The target was a tail fiber assembly protein from Enterobacteriaceae, possibly a single domain of it, and the binder was a nanobody (VHH).

Target sequence: MFKDGAVIKRIYTADEQQQQAESQKAALLSEAESVIQPLERAVRLNMATDEERSRLEAWERYSVLVSRVDPGKS

Starting nanobody: QLQLVESGGGLVQAGGSMRLSCAASGTEIIFEMGWHRQAPGKQRELVAKIEVDRTYYDDSVKGRFTISRDNTKNTVYLQMNSLKVEDTAVYYCAAKLLPDRGPDYWGQGTQVTVSS

Structure prediction before any mutation:
């Protein structure tokens, strides 16, 4: 079955590409915060497992990474 | 949504060098990129990975292989020096979008063959 006789490409403007990147960044920061907040509580209350402490560190590093991304530079 | 394309593989004599490239296409932010390899009859194994500013290497390649990342091109490189016949494998690029999961995306692989 031949399915690729024509390629339809959506052309995004520079503004649309930046808006997509900004939206992705905001969503990732929001997700990171939702994971981080309960883990921070567990650590602060000395209720966290070793796995939860490691997970918190990884998500905190990820959040810093994402926060430093400049959406205008793709 | 994310595609990984490896390049740079081929045939090289033992003791030689080779550089692999993996270009990531797409708009997604990538937490970690890395290289795995699979020799005939063996399981795929991690070779090297880079997470932001941290790198990790399998003991078998430390001192010989260097992973690096060009964020302006969303490309990761594996410089392989002092190659051994044991390094012969298909090398796969992998990308991990979030800390909690294993790699989400894999390239199709590139063959590296080291002849004696």
């Amino acid at each position: 079955m031949f399915k690729d006789g024509a390629v339809i490409k959506r052309i995004y403007t520079a503004d649309e590409q930046q808006q997509q990147a900004e939206s992705q960044k905001a969503a990732l920061l929001s997700e990171a915060e939702s994971v981080i907040q309960p883990l921070e509580r567990a650590v602060r209350l000395n209720m966290a497992t070793d796995e939860e402490r490691s997970r918190l560190e990884a998500w905190e590093r990820y959040s810093v990474l994402v926060s430093r991304v400049d959406p205008g530079k793709s | 949504q994310l595609q990984l394309v490896e390049s740079g593989g081929g045939l090289v004599q033992a003791g030689g060098s080779m550089r692999l490239s993996c270009a990531a296409s797409g708009t997604e932010i990538i937490f970690e990129m890395g290289w795995h390899r699979q020799a005939p009859g063996k399981q795929r194994e991690l070779v090297a990975k880079i997470e932001v500013d941290r790198t990790y290497y399998d003991d078998s390649v430390k001192g010989r292989f260097t992973i690096s990342r060009d964020n302006t091109k969303n490309t990761v490189y594996l410089q392989m020096n002092s190659l051994k016949v044991e390094d012969t494998a298909v090398y796969y690029c992998a990308a991990k979008l979030l800390p909690d999961r294993g790699p989400d995306y894999w390239g199709q692989g590139t063959q590296v063959t080291v002849s004696s």

Numbering is sequential along each chain and follows no antibody scheme. The site was mostly helical: one stretch of the target ran from Arg55 to Val66, mixing charged and hydrophobic side chains, another included Gln24, Lys25 and Leu28, and a loop supplied Val69 and Ser74. None of these nanobodies was made or assayed, so all structures and outcomes are predictions. Each trial mutated the best design so far, called the template.

## Trial 1: Leu98 and Asp100

Mutating Leu98 to Ile and Asp100 to Asn, both in the binder's CDR3, gave a design that underperformed the starting template in silico. Leu98 had rested against the target's Trp59 and Tyr62, while Asp100 had formed a salt bridge with target Arg55 and a hydrogen bond to Trp59. The variant could not be placed reliably on the target, and this trial alone could not separate the two mutations.

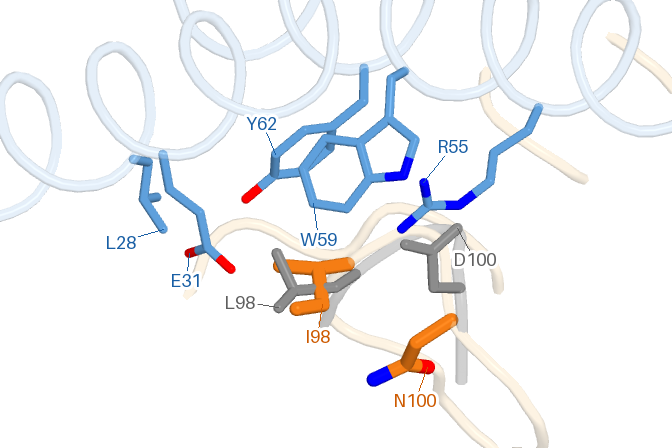
Leu98 to Ile and Asp100 to Asn, with old side chains in gray, new ones in orange and target residues, including Arg55, Trp59 and Tyr62, in blue. The close-ups each come from a single predicted structure, whose polar contacts are dashed; some don't hold up in repeat predictions, and the text doesn't count them.

## Trial 2: Asp53

Asp53 to Tyr, in CDR2, was inferior to the template by the score. The aspartate had paired with the target's Arg61, and with tyrosine the binding mode became uncertain. A bulky neutral ring cannot replace that charge pair, which probably explained the loss.

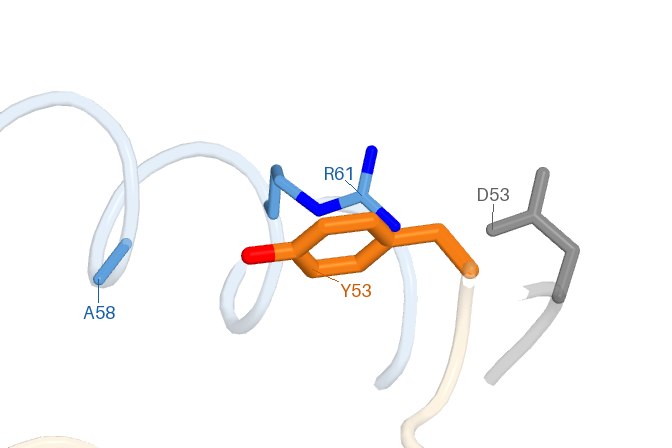
Asp53 to Tyr, laid onto the template's pose near target Ala58 and Arg61.

## Trial 3: Asp100

Asp100 to Ala underperformed in silico, and no dependable complex emerged. Alanine's methyl group can neither balance the charge of target Arg55 nor accept a hydrogen bond from Trp59, so the mutation likely removed a polar anchor of CDR3.

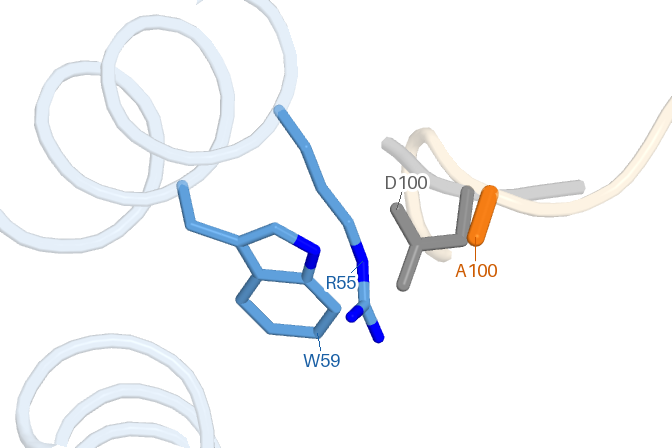
Asp100 to Ala, superimposed on the template's pose beside target Arg55 and Trp59.

## Trial 4: Asp100

By the score, Asp100 to Phe was inferior as well. An aromatic ring can in principle stack against arginine or tryptophan, but this variant found no convincing position on the target. Bulk apparently could not stand in for the aspartate's polar bonds to target Arg55 and Trp59.

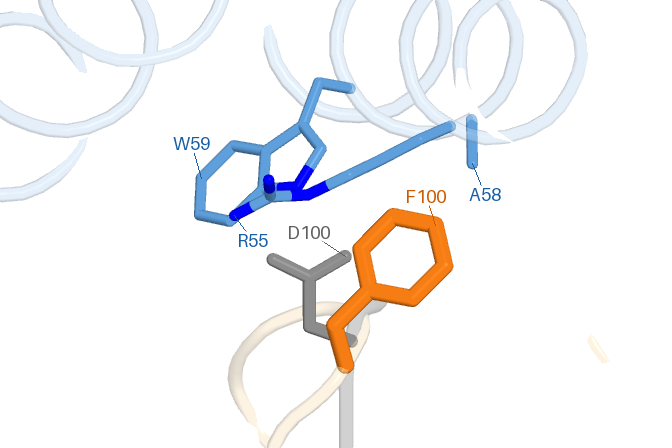
Asp100 to Phe, with target Arg55, Ala58 and Trp59.

## Trial 5: Asp100

Asp100 to Asn, this time alone, underperformed the template in silico and left the binder's placement unresolved. Asparagine is about the size of aspartate and can still form hydrogen bonds, but it is neutral. Together with the alanine and phenylalanine results, this suggested that the negative charge facing target Arg55 was what mattered.

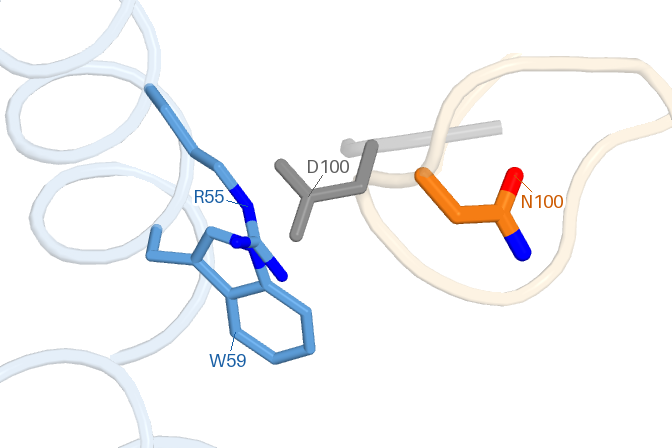
Asp100 to Asn, next to target Arg55 and Trp59.

## Trial 6: Arg54 and Pro99

The combination of Arg54 to Gln in CDR2 and Pro99 to Val in CDR3 was inferior by the score. Arg54 had made a salt bridge with target Glu57 and lain against Arg61, and Pro99 had nestled among the target's Ala58, Trp59 and Tyr62. No reliable complex was predicted, and either mutation, or both, could have been responsible.

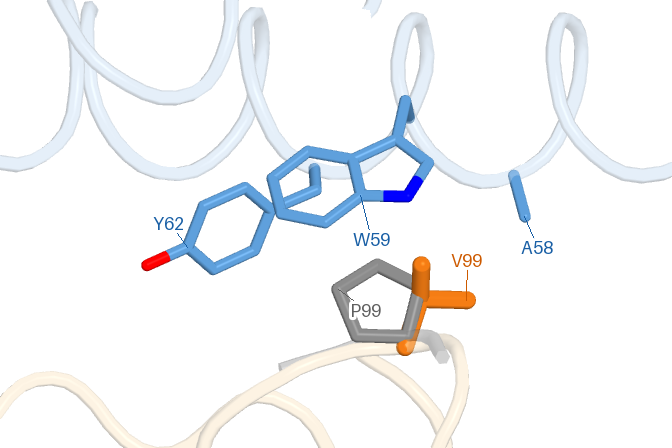
Pro99 to Val, laid onto the template's pose among target Ala58, Trp59 and Tyr62.

## Trial 7: Leu98

Leu98 to Ile by itself was about level with the template in silico and was not kept. Isoleucine touched the same target rings as leucine, Trp59 and Tyr62, so the position seemed to accept either branching pattern. This pointed to Asn100 as the likely cause of the loss in trial 1.

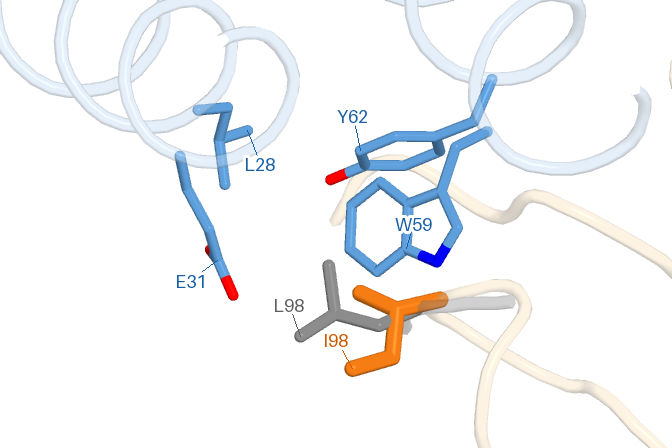
Leu98 to Ile, with target Leu28, Glu31, Trp59 and Tyr62.

## Trial 8: Pro103

Pro103 to Ile, late in CDR3, outperformed the starting design in silico and gave the new template. Neither residue made lasting contact with the target, so the contacts did not explain the gain. Proline restricts the backbone, and replacing it may have let the loop settle more favorably.

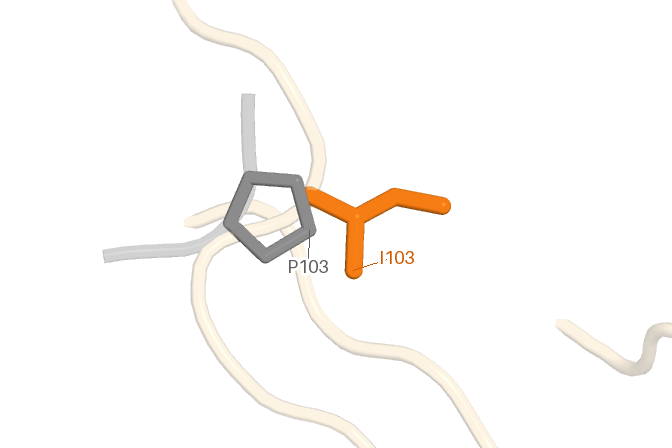
Pro103 to Ile, with no target residue near enough to be drawn.

## Trial 9: Pro99

Pro99 to Val was far inferior to the Ile103 template by the score. Proline's fit against target Ala58, Trp59 and Tyr62 gave way to an uncertain binding mode. Valine is also small and hydrophobic, so the ring's shape or its hold on the backbone probably mattered, perhaps by positioning the neighboring Asp100. This mutation may also have been enough to account for trial 6.

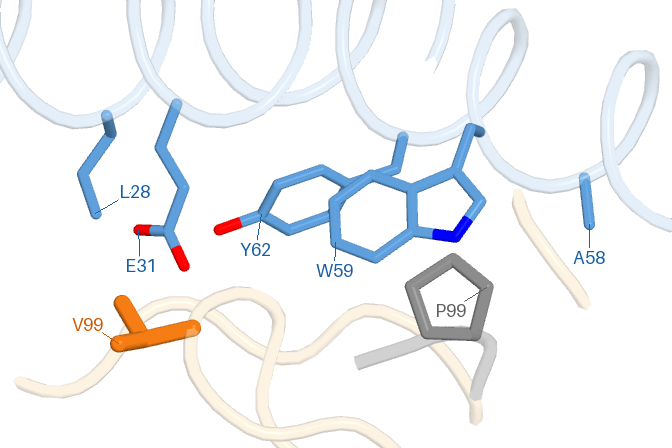
Pro99 to Val, superimposed on the template's pose, with target residues including Ala58, Trp59 and Tyr62.

## Trial 10: Arg54

Changing Arg54 to Thr made the binder underperform in silico. Arginine had paired with target Glu57 while sitting close to the like charge of target Arg61. Threonine removed that possible repulsion and hydrogen-bonded to Arg61, but lost the salt bridge and the long side chain's packing, which were apparently worth more.

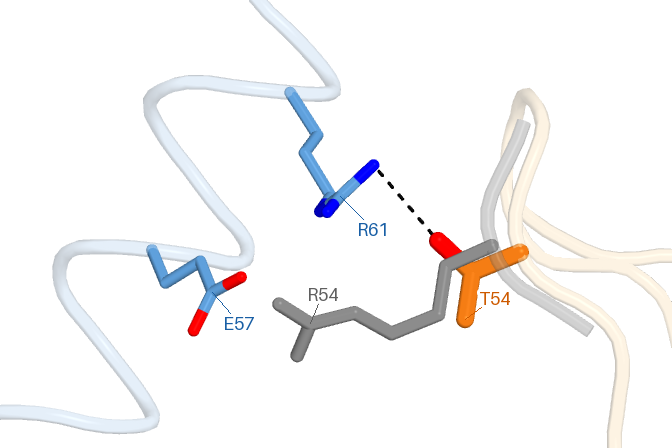
Arg54 to Thr, with target Glu57 and Arg61.

## Trial 11: Leu97

Leu97 to Ile, in CDR3, proved inferior by the score. Both side chains only grazed the target's Tyr62, leaving no explanation in the contacts. Isoleucine branches closer to the backbone and may have disturbed the loop's shape.

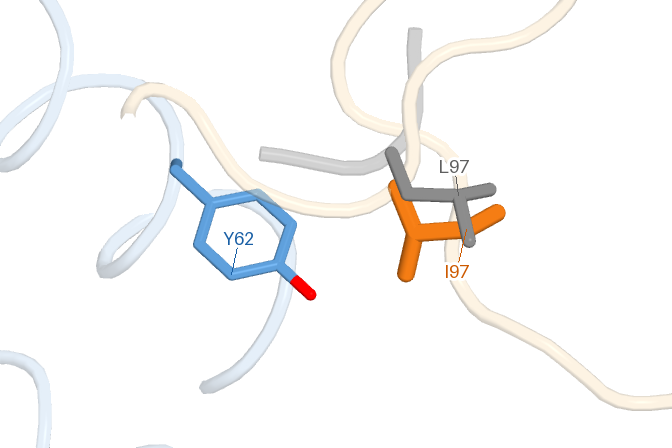
Leu97 to Ile, near target Tyr62.

## Trial 12: Ile29 and Phe31

Two CDR1 mutations, Ile29 to Phe and Phe31 to Tyr, together underperformed by a wide margin in silico. Ile29 had covered the target's Leu65, Val66 and Val69, and Phe31 had leaned on its Ala58 and Tyr62. The variant had no trustworthy placement. Extra bulk at 29 or a hydroxyl at 31 could each have upset this hydrophobic fit.

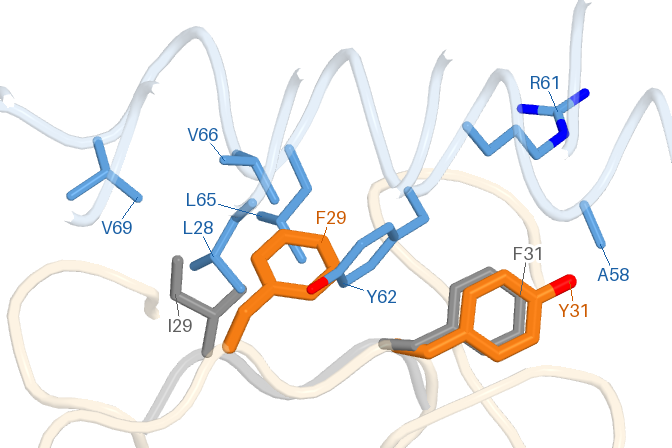
Ile29 to Phe and Phe31 to Tyr, laid onto the template's pose, with target residues including Ala58, Tyr62, Leu65, Val66 and Val69.

## Trial 13: Ile29

Ile29 to Tyr was superior by the score and joined Ile103 in the template. Tyrosine kept the contacts with target Val66 and Val69, gave up Leu65, and reached Gln24, Lys25 and Leu28. The binder's Glu28 also came to rest on target Val69. The gain plausibly came from one side chain spanning both helical stretches, with a ring suited to the hydrophobic residues and a hydroxyl compatible with the polar ones.

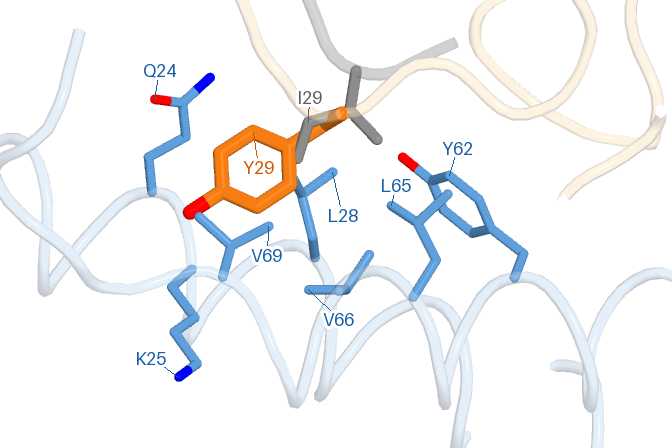
Ile29 to Tyr, with target residues including Gln24, Lys25, Leu28, Val66 and Val69.

## Trial 14: Tyr29

Tyr29 to Phe heavily underperformed the new template in silico. Without its hydroxyl, the ring left target Gln24, Lys25 and Leu28 and lay on Tyr62, Leu65, Val66 and Val69. Other binder residues shifted too: Phe31 traded target Ala58 for Leu65, Glu28 lost Val69, and Val52 lost Arg61. The binder's Glu51 gained a salt bridge and a backbone hydrogen bond with Arg61, evidently without making up the difference.

The hydroxyl thus seemed to favor the ring's spanning position, although no specific partner for it was identified. Since this variant could still be placed on the target, Tyr31 probably contributed to the uncertain placement in trial 12.

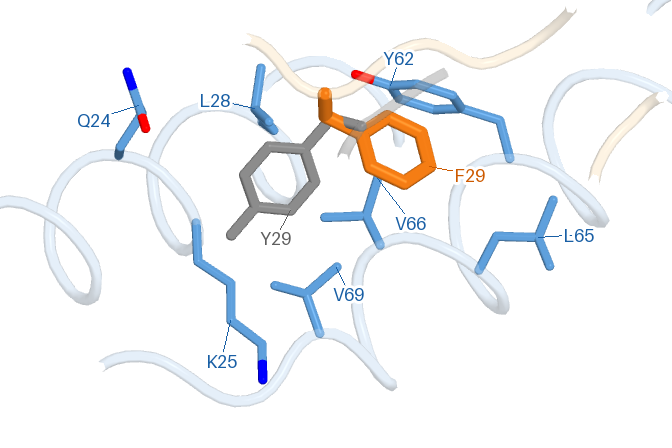
Tyr29 to Phe, with target residues including Gln24, Lys25, Leu28, Tyr62 and Leu65.

## Trial 15: Phe31

Phe31 to Met was greatly inferior by the score. The phenyl ring had sat against target Ala58 and Tyr62, and methionine yielded no well-defined complex. A flexible chain, though hydrophobic, probably could not reproduce the flat, rigid surface of the ring.

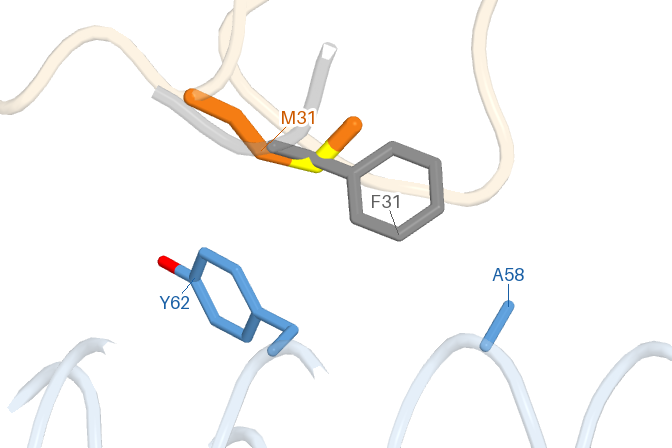
Phe31 to Met, beside target Ala58 and Tyr62.

## Trial 16: Glu28 and Thr55

With Glu28 to Pro in CDR1 and Thr55 to Pro in CDR2, the binder outperformed the template in silico, and both mutations were kept. Pro28 retained the contact with target Val69 and added Ser74, while position 55 had no consistent target contact before or after. The added contact or a stiffening of either loop may have helped, but neither mutation was tried alone.

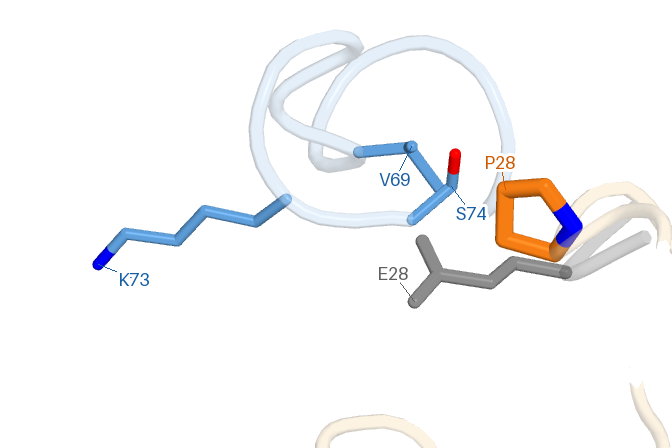
Glu28 to Pro, with target Val69, Lys73 and Ser74.

## The final design

The best design came from trial 16 and carried Glu28 to Pro, Ile29 to Tyr, Thr55 to Pro and Pro103 to Ile. It was far superior to the starting nanobody by the score. Its interface was predicted with confidence and also included a backbone hydrogen bond between binder Tyr29 and target Tyr62.

Final nanobody: QLQLVESGGGLVQAGGSMRLSCAASGTPYIFEMGWHRQAPGKQRELVAKIEVDRPYYDDSVKGRFTISRDNTKNTVYLQMNSLKVEDTAVYYCAAKLLPDRGIDYWGQGTQVTVSS

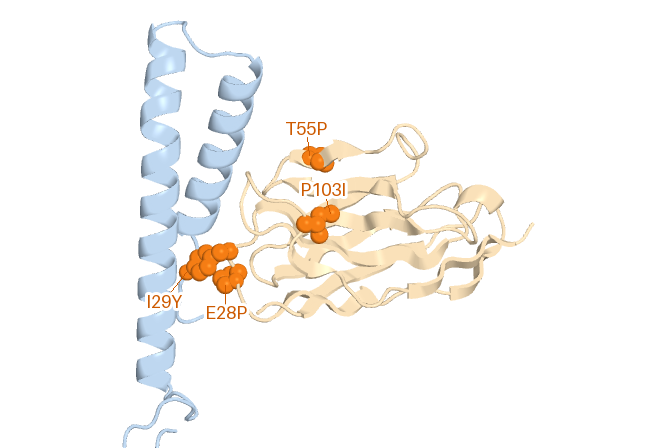
The whole final complex, with the target in pale blue, the binder in pale orange and the side chains that differ from the start as orange spheres.

## What the target wanted from a binder

The predictions favored a closely fitted hydrophobic center around target Ala58, Trp59 and Tyr62, built from binder phenylalanine at 31, proline at 99 and leucine or isoleucine at 98. Beside it they favored tyrosine at 29, reaching from the target's Val66 and Val69 to Gln24, Lys25 and Leu28. Three charge pairs completed the modelled interface: binder Asp100 with target Arg55, binder Asp53 with target Arg61, and binder Arg54 with target Glu57. Isoleucine at 103 and the pair of prolines at 28 and 55 were also preferred, for less certain reasons.

The mutations to avoid, by these predictions, were those that neutralized any of the three charges, replaced the rings of Phe31 or Pro99, or removed the hydroxyl of Tyr29. Even seemingly mild swaps, such as Asp100 to Asn and Leu97 to Ile, were disfavored.